Researcher: The target is a DUF1828 domain-containing protein from an unclassified Lactobacillus, possibly just one domain of it.

Target sequence: MAAKIFLGYDNLKTKLVDWLAANTQVIQFDDETIEIMTPVKDALKDDIYCFVTKKTKGYQVSDDGRCLFKLDPSASNSELFEEAAEVVANAKFKINIDNWIISTLTDEKNLMETIMRLAYIQAAISYLV

Starting antibody Fv, numbered sequentially along its heavy (H:) and light (L:) chains: VH: QVQLVQSGAEVKKPGSSVKVSCKASGYTYITFNAHWVRQAPGQGLEWIGYIDLGNGDAEYNQKFKDKATITADESTNTAYMELSSLRSEDTAVYYCARLSNRSQYWGQGTLVTVSS VL: DIQMTQSPSTLSASVGDRVTITCSASSSVDDVHWYQQKPGKAPKLLIYTTSKLESGVPARFSGSGSGTEFTLTISSLQPDDFATYYCHQDYGFRSTFGQGTKVEVK

Backbone model:
Amino acid sequence: MAAKIFLGYDNLKTKLVDWLAANTQVIQFDDETIEIMTPVKDALKDDIYCFVTKKTKGYQVSDDGRCLFKLDPSASNSELFEEAAEVVANAKFKINIDNWIISTLTDEKNLMETIMRLAYIQAAISYLV
Amino acid sequence: QVQLVQSGAEVKKPGSSVKVSCKASGYTYITFNAHWVRQAPGQGLEWIGYIDLGNGDAEYNQKFKDKATITADESTNTAYMELSSLRSEDTAVYYCARLSNRSQYWGQGTLVTVSS
Amino acid sequence: DIQMTQSPSTLSASVGDRVTITCSASSSVDDVHWYQQKPGKAPKLLIYTTSKLESGVPARFSGSGSGTEFTLTISSLQPDDFATYYCHQDYGFRSTFGQGTKVEVK
Repeated sequence: MAAKIFLGYDNLKTKLVDWLAANTQVIQFDDETIEIMTPVKDALKDDIYCFVTKKTKGYQVSDDGRCLFKLDPSASNSELFEEAAEVVANAKFKINIDNWIISTLTDEKNLMETIMRLAYIQAAISYLV
Repeated sequence: QVQLVQSGAEVKKPGSSVKVSCKASGYTYITFNAHWVRQAPGQGLEWIGYIDLGNGDAEYNQKFKDKATITADESTNTAYMELSSLRSEDTAVYYCARLSNRSQYWGQGTLVTVSS
Repeated sequence: DIQMTQSPSTLSASVGDRVTITCSASSSVDDVHWYQQKPGKAPKLLIYTTSKLESGVPARFSGSGSGTEFTLTISSLQPDDFATYYCHQDYGFRSTFGQGTKVEVK
């Protein structure tokens, strides 16, 4: 067995989980939607939010159009949009080009992973500038 | 180039129903609001409603709430409109369209004829 | 929903005429879009966002207006311009169309 490198290694998972819990907020946004402030920051060190809306079968996980609006609020840079769309496509999410919402539909089993994947998508897009 | 391809013409009897499809060509990760607009012979354009192709949320013109049901298959980027309790006054060309202020796509139209 | 009323319903004109079509909204809207439609064809976008020409549309077409009153102008009517024209508003993604203006040969 390799020697331990530092004290507290055995507790590292617990400390990470505690940190994630302390840096996540869940807020009732409206009757059907929960807002989540994730522990992920974007390239500007701003908090990344995800929204979960209950659907007839499963859940919609979305950014409420915030990511693309923050990236290019005047919708003037088509090349930047195409780069962002490639990030979304590679992650198997969708963009509604009328309201700029990045979203996917998921089930309860995959809900937590899907929330975090959307947080990573928003972070990745923020680094395109 | 996004294209909207609609299902073919239908001839229906009064009291029956019809389901018209509208498939968006292109990448399935690009969705939009698909609108349905009808035009009776010699008449103007009449907005029926729209659907968000990505999440299935639909909005209706109040006139058509009891006539039309708009649905979507998000996996195929396809919108559907079902018209119920058909009457001769429902004879029209039914268009699907993206009605964005930056770009617009119109389907070729689907003629629905209601006659005995 | 916001109602759109076009004036006139029918307009007789000759090639070379200046043609003006007006669209009134029942309440304030951000923008109006204008379409040309010929028999047997889907509507064709001419003007979007009140005043912006769609690609490939001749410069003789122009749009203006704000609030509740909007105008489409054809500065010098051409033979290809005899058609029906519609205004369209989409405030809040809810669309309404004007009843149309048929421009026909005098």

Modeller: Every structure and outcome here is a computed prediction, with no binding measurements behind it.

Researcher: Is it correct that H:Ser100 to Arg outperforms the starting design in binding the target?

Modeller: Incorrect; predicted performance is on par. In CDR-H3, serine grazes the target's Asp98, while the longer arginine rests against it. The charges are complementary, but no salt bridge appears. The start remains the baseline.

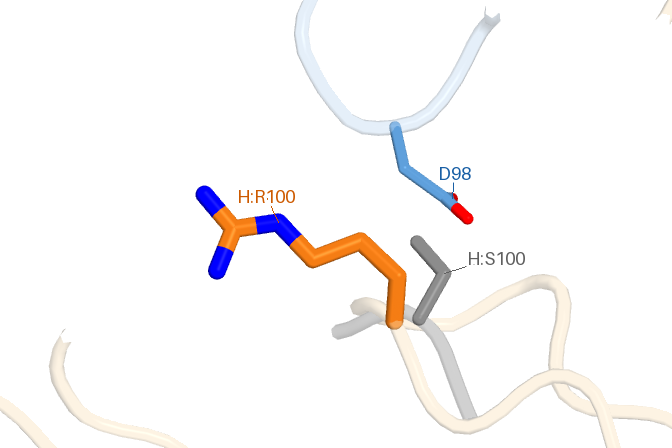
H:Ser100 to Arg beside target Asp98, with the old side chain gray, the new one orange and target residues blue. Here and below, any dashes link polar atoms that lie close in one sampled model; the text follows the consensus of the predictions, so the two can differ.

Researcher: Does combining H:Gly54 to Phe, H:Asp57 to Glu and H:Arg102 to Leu improve binding?

Modeller: No, predicted binding is far worse, with no reliable placement on the target. In the baseline's CDR-H2, H:Gly54 brushes target Leu105 and H:Asp57 forms a salt bridge with target Lys55. H:Arg102 only skims target Ala75. A bulky ring might crowd the interface, but no single mutation can be blamed.

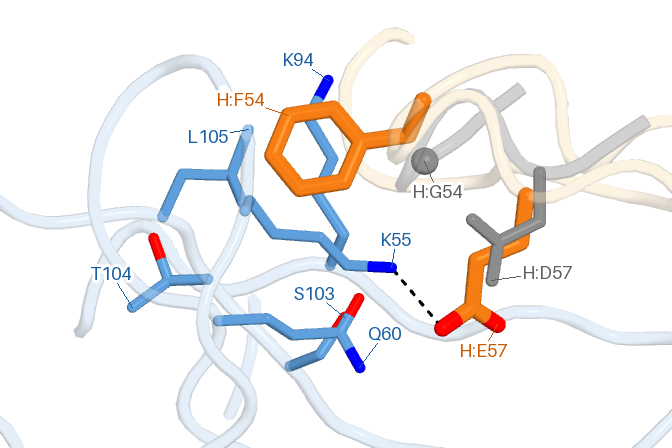
H:Gly54 to Phe and H:Asp57 to Glu, with target residues including Lys55, Gln60 and Leu105.

Researcher: Does binding get worse or better with H:Asn33 to Asp?

Modeller: Much worse, most likely; the model cannot settle on a complex. This CDR-H1 asparagine hydrogen-bonds to target Asn96 and has a backbone hydrogen bond with target Asp98, against which it also packs. Aspartate has a similar shape, but probably suffers from losing the amide donor and bringing negative charge beside Asp98.

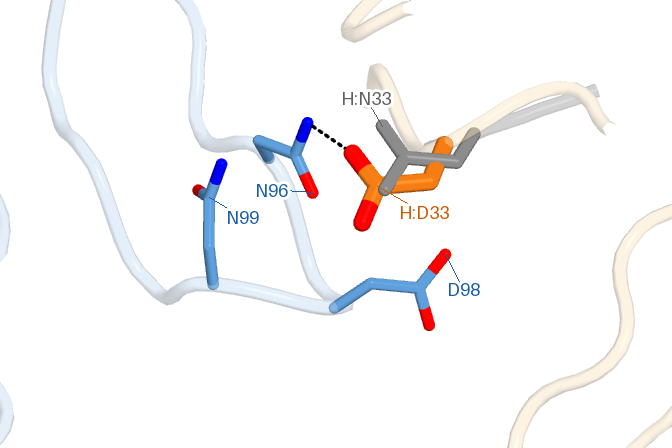
H:Asn33 to Asp near target Asn96, Asp98 and Asn99.

Researcher: Would H:Thr31 to Val be a step backward?

Modeller: No, a predicted step forward, and it becomes the baseline. Valine keeps CDR-H1's backbone hydrogen bonds with target Ile95 and Ile97, gives up threonine's additional bond to the Ile95 backbone, and packs against target Asn96 instead of Lys94. Its branched shape favors an extended backbone, which may suit this strand pairing without needing a hydroxyl.

Elsewhere, H:Tyr29 trades target Ala85 for Lys92, H:Asp52 gains a hydrogen bond to target Asn99, and H:Glu74 loses its salt bridge with Lys94.

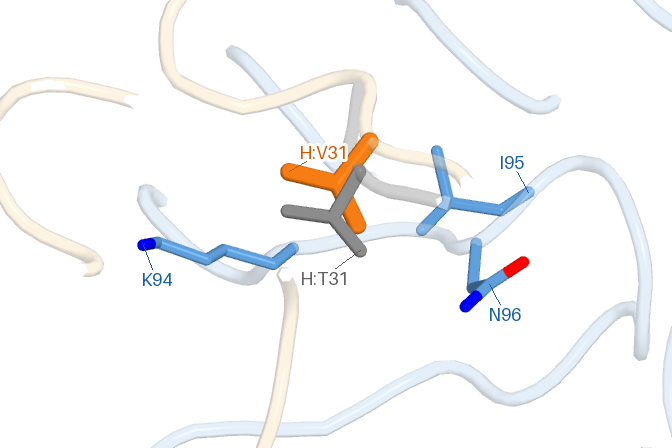
H:Thr31 to Val alongside target Lys94, Ile95 and Asn96.

Researcher: With H:Phe32 to Pro, H:Asn33 to Phe and H:Asn55 to Thr, does the binder become less sticky?

Modeller: Yes, far less sticky in the prediction, which offers no trustworthy arrangement. In the baseline, H:Phe32 lightly touches target residues 96 to 98, and H:Asn55 leans on target Gln60. Proline could distort CDR-H1, and phenylalanine cannot reproduce H:Asn33's side-chain hydrogen bonding, though this trial cannot separate the effects.

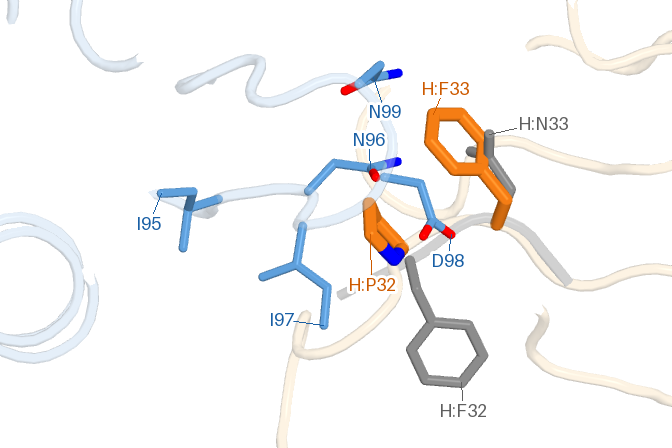
H:Asn33 to Phe and H:Phe32 to Pro, overlaid on the earlier design's pose beside target Ile95 through Asn99.

Researcher: True or false: H:Val31 to Phe, H:Gly54 to Leu and H:Ser100 to Asn would together cost some binding.

Modeller: True, much of the predicted binding is lost. H:Phe31 keeps the backbone pairing but leaves target Asn96 for Lys94, where H:Leu54 also packs. H:Asn100 gains a hydrogen bond to target Asp98. However, H:Tyr29 loses target Lys92, and framework H:Glu74 loses its backbone hydrogen bond with Lys94. Crowding around Lys94 is a plausible cause.

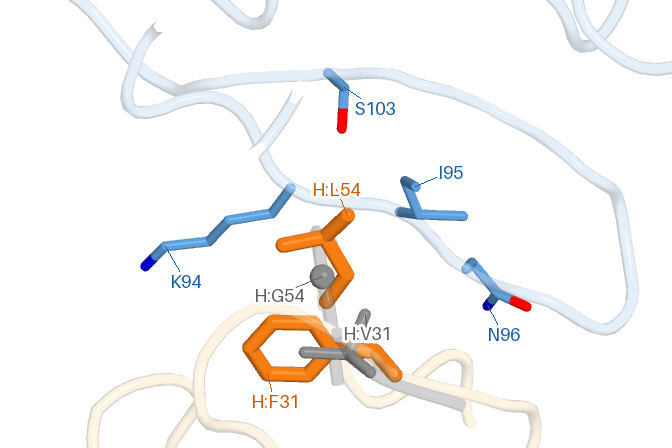
H:Val31 to Phe and H:Gly54 to Leu near target Lys94, Ile95, Asn96 and Ser103.

Researcher: Is it correct that H:Ile30 to Tyr outperforms the baseline?

Modeller: Incorrect; it is predicted to underperform. Both side chains sit against target Ile97, but neighboring H:Tyr29 now touches target Glu86, losing Lys92 and its backbone hydrogen bond with Ile95. The larger ring seems to push the loop out of its pairing.

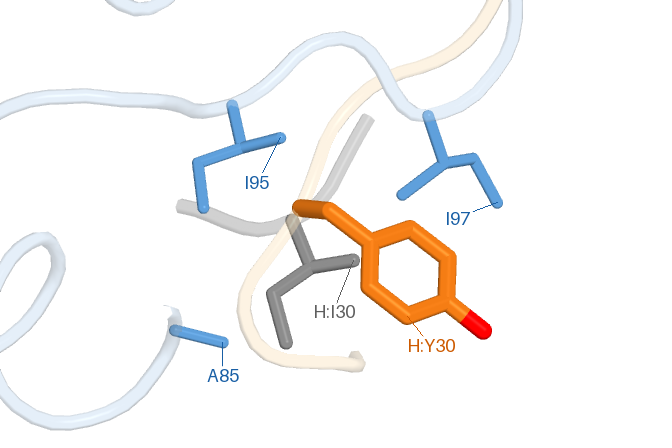
H:Ile30 to Tyr with target Ala85, Ile95 and Ile97.

Researcher: Does H:Tyr29 to Leu improve binding?

Modeller: No, it makes predicted binding worse. Leucine still packs against target Ala89, in a helix, and Lys92, and keeps the backbone bond with Ile95. The contacts don't explain the decline; perhaps the broad ring covers this patch better.

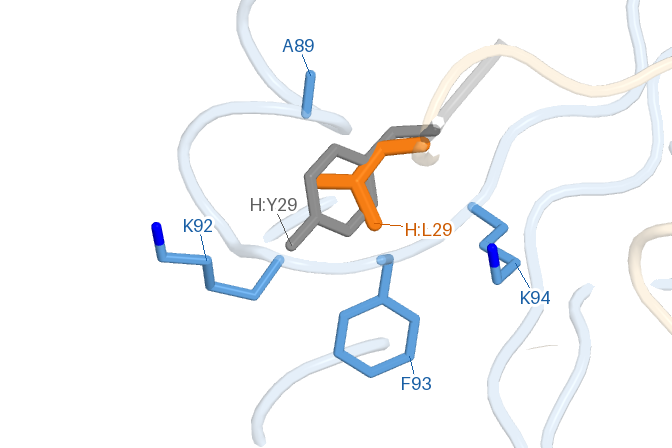
H:Tyr29 to Leu near target Ala89, Lys92, Phe93 and Lys94.

Researcher: Is binding worse or better with H:Asn55 to Thr, H:Ser100 to Arg and L:Gly92 to Arg?

Modeller: Better, most likely, and all three enter the baseline. H:Thr55 stays against target Gln60 and adds a backbone hydrogen bond with target Lys55. H:Arg100 packs on target Asp98, and H:Val31 picks up target Lys94. L:Arg92, in CDR-L3, makes no lasting contact. H:Arg100 alone was neutral earlier, and H:Thr55 appeared in a poor combination, so the credit stays with the group.

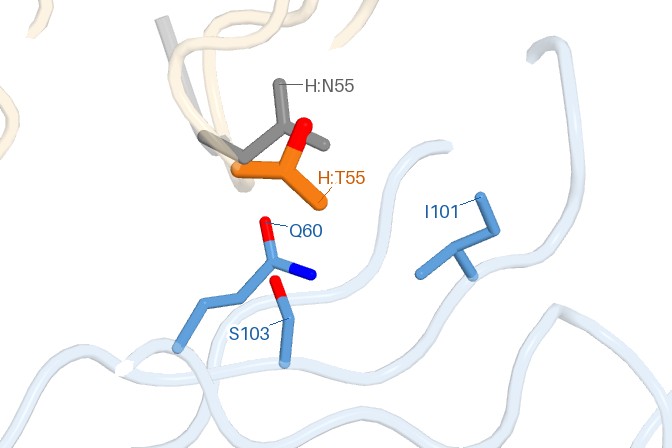
H:Asn55 to Thr near target Gln60, Ile101 and Ser103.

Researcher: Would H:Ala34 to Val be a step backward?

Modeller: No, the prediction is more like standing still. Neither side chain at this CDR-H1 position engages the target, and the extra bulk seems tolerated. The baseline keeps alanine.

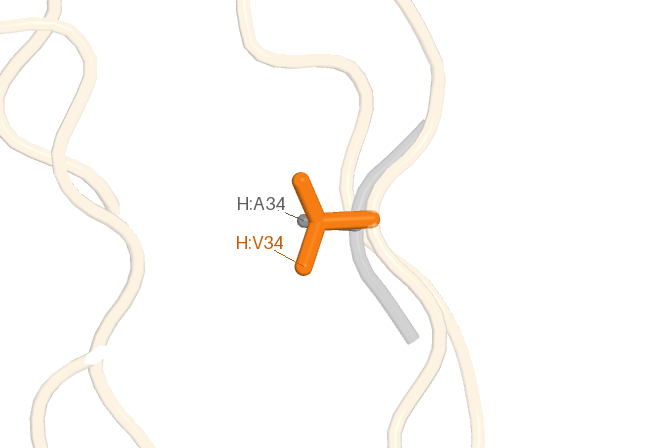
H:Ala34 to Val, with no target residue close enough to draw.

Researcher: Do H:Gly54 to Val, H:Asp57 to Gly and L:Phe93 to Asp make the binder less sticky?

Modeller: Yes, far less by prediction, and no dependable pose emerges. Valine adds bulk where glycine grazed target Lys94 and Ser103. Removing H:Asp57's carboxylate rules out its salt bridge with target Lys55. An acid also replaces the ring lying against target Asp98 and Asn99, inviting repulsion. Any of these could contribute.

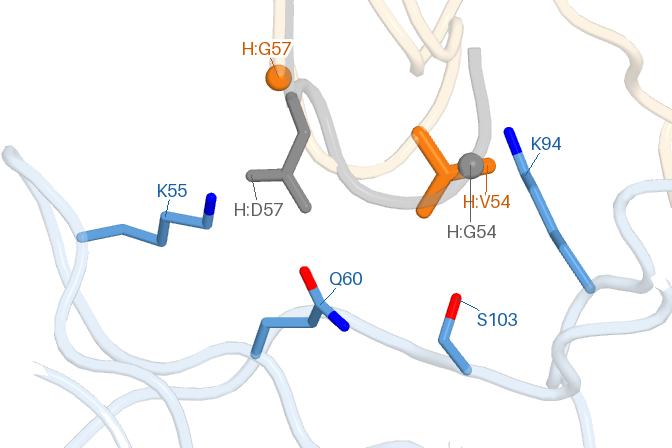
H:Gly54 to Val and H:Asp57 to Gly near target Lys55, Gln60, Lys94 and Ser103.

Researcher: True or false: H:Phe32 to His, H:Arg100 to Lys and L:Phe93 to Leu would cost some binding.

Modeller: True, the predicted loss is large. H:His32 retains phenylalanine's light touch, and H:Lys100 still meets target Asp98, but L:Leu93 loses hold of Asp98 and Asn99. H:Tyr29 slips from target Lys92 to Ala85, while H:Val31's packing and H:Asn77's hydrogen bond with target Lys94 disappear. The missing light-chain ring may matter, though it isn't tested alone.

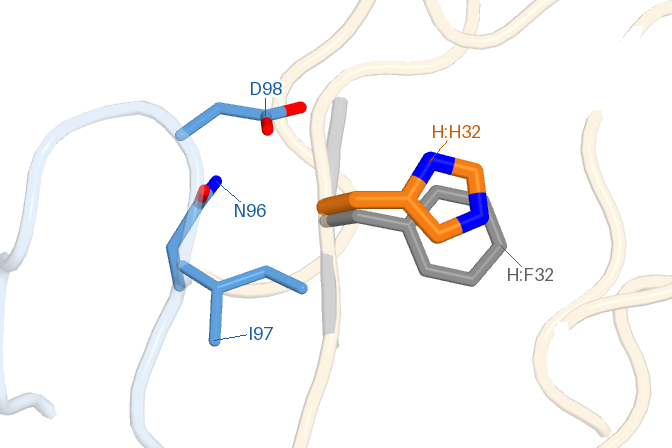
H:Phe32 to His beside target Asn96, Ile97 and Asp98.

Researcher: Is it correct that H:Phe32 to Trp, H:Asn33 to Arg and H:Gly54 to Asn outperform the baseline?

Modeller: Incorrect; the variant is predicted to underperform badly, with no credible docking. All three side chains grow. Arginine might seem suited to target Asp98, but it may be too long to reproduce asparagine's close fit with Asp98 and Asn96. The individual effects remain unresolved.

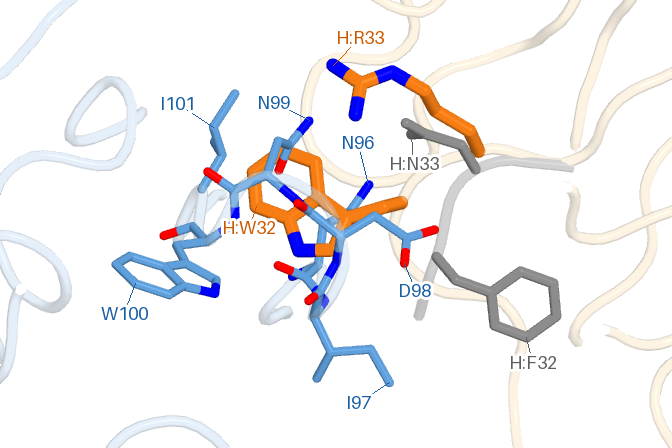
H:Phe32 to Trp and H:Asn33 to Arg, overlaid on the earlier design's pose beside target Asn96 through Ile101.

Researcher: Does combining H:Phe32 to Asn, H:Thr55 to Ser and H:Arg100 to Tyr improve binding?

Modeller: No, it makes predicted binding far worse and leaves the placement uncertain. Serine lacks a methyl of the threonine that meets target Gln60, and tyrosine removes a positive charge beside target Asp98. H:Phe32 hardly touches the target, so it may instead support the loop's shape, although it has only been changed in combinations.

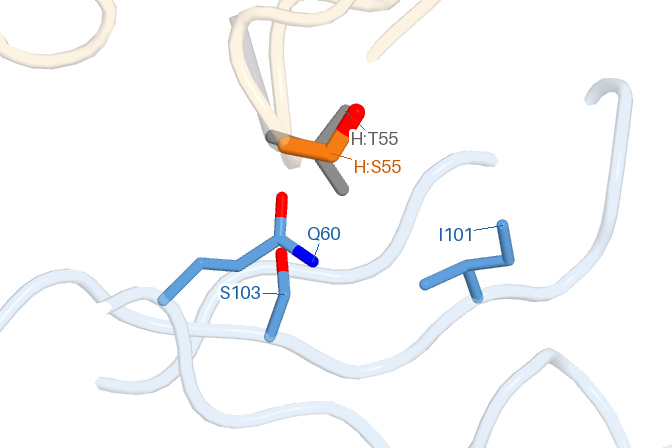
H:Thr55 to Ser, overlaid on the earlier design's pose near target Gln60, Ile101 and Ser103.

Researcher: Does binding get worse or better with H:Arg102 to Glu, H:Ser103 to His and L:Glu54 to Ala?

Modeller: Better, most likely, and this becomes the baseline. None of these CDR-H3 and CDR-L2 positions holds a stable target contact before or after. H:Asp52 gains packing against target Asn96, while H:Val31 loses target Lys94. The contacts don't clearly explain the gain, which may be indirect.

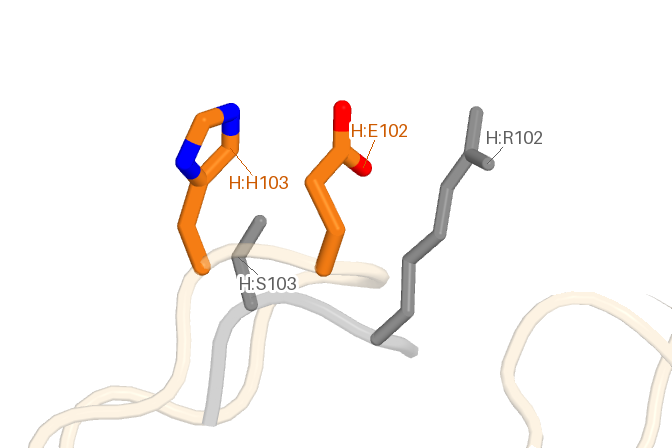
H:Arg102 to Glu and H:Ser103 to His, with no target residue close enough to draw.

Researcher: Which design is best overall?

Modeller: That last one, which has a confidently modelled interface and is predicted to bind far better than the start. It carries H:Val31, H:Thr55, H:Arg100, H:Glu102, H:His103, L:Ala54 and L:Arg92.

Its sequence: VH: QVQLVQSGAEVKKPGSSVKVSCKASGYTYIVFNAHWVRQAPGQGLEWIGYIDLGTGDAEYNQKFKDKATITADESTNTAYMELSSLRSEDTAVYYCARLRNEHQYWGQGTLVTVSS VL: DIQMTQSPSTLSASVGDRVTITCSASSSVDDVHWYQQKPGKAPKLLIYTTSKLASGVPARFSGSGSGTEFTLTISSLQPDDFATYYCHQDYRFRSTFGQGTKVEVK

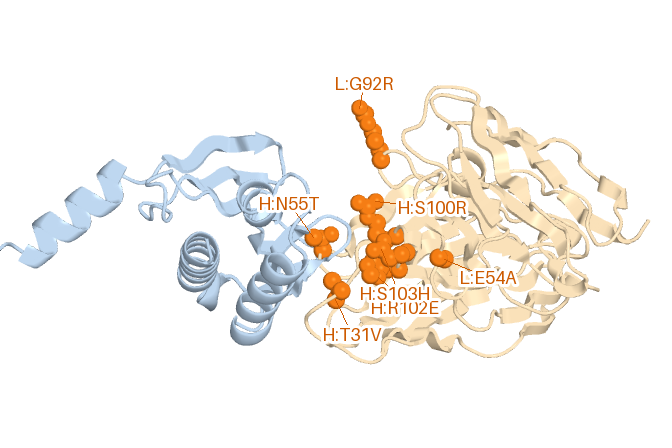
The final complex, with the target pale blue, the binder pale orange and side chains differing from the start as orange spheres.

Researcher: What does this target want from a binder?

Modeller: The predictions favor CDR-H1 pairing its backbone with target Ile95 and Ile97, supported by an aromatic H:Tyr29, an aliphatic H:Ile30 and a small, branched H:Val31. They favor a neutral amide at H:Asn33, between target Asn96 and Asp98.

Around that core, the best design meets Asp98 with a salt bridge from H:Arg98 and packing from H:Arg100 and L:Phe93. H:Asp52 hydrogen-bonds to target Asn96 and Asn99, H:Thr55 rests on Gln60, H:Asp57 pairs with Lys55, and H:Glu74 has a backbone bond with Lys94.

The predictions argue against acid at H:33, a large ring at H:30 and leucine at H:29. Keeping H:Gly54, H:Phe32 and L:Phe93 also looks prudent, though that evidence comes only from combined mutations.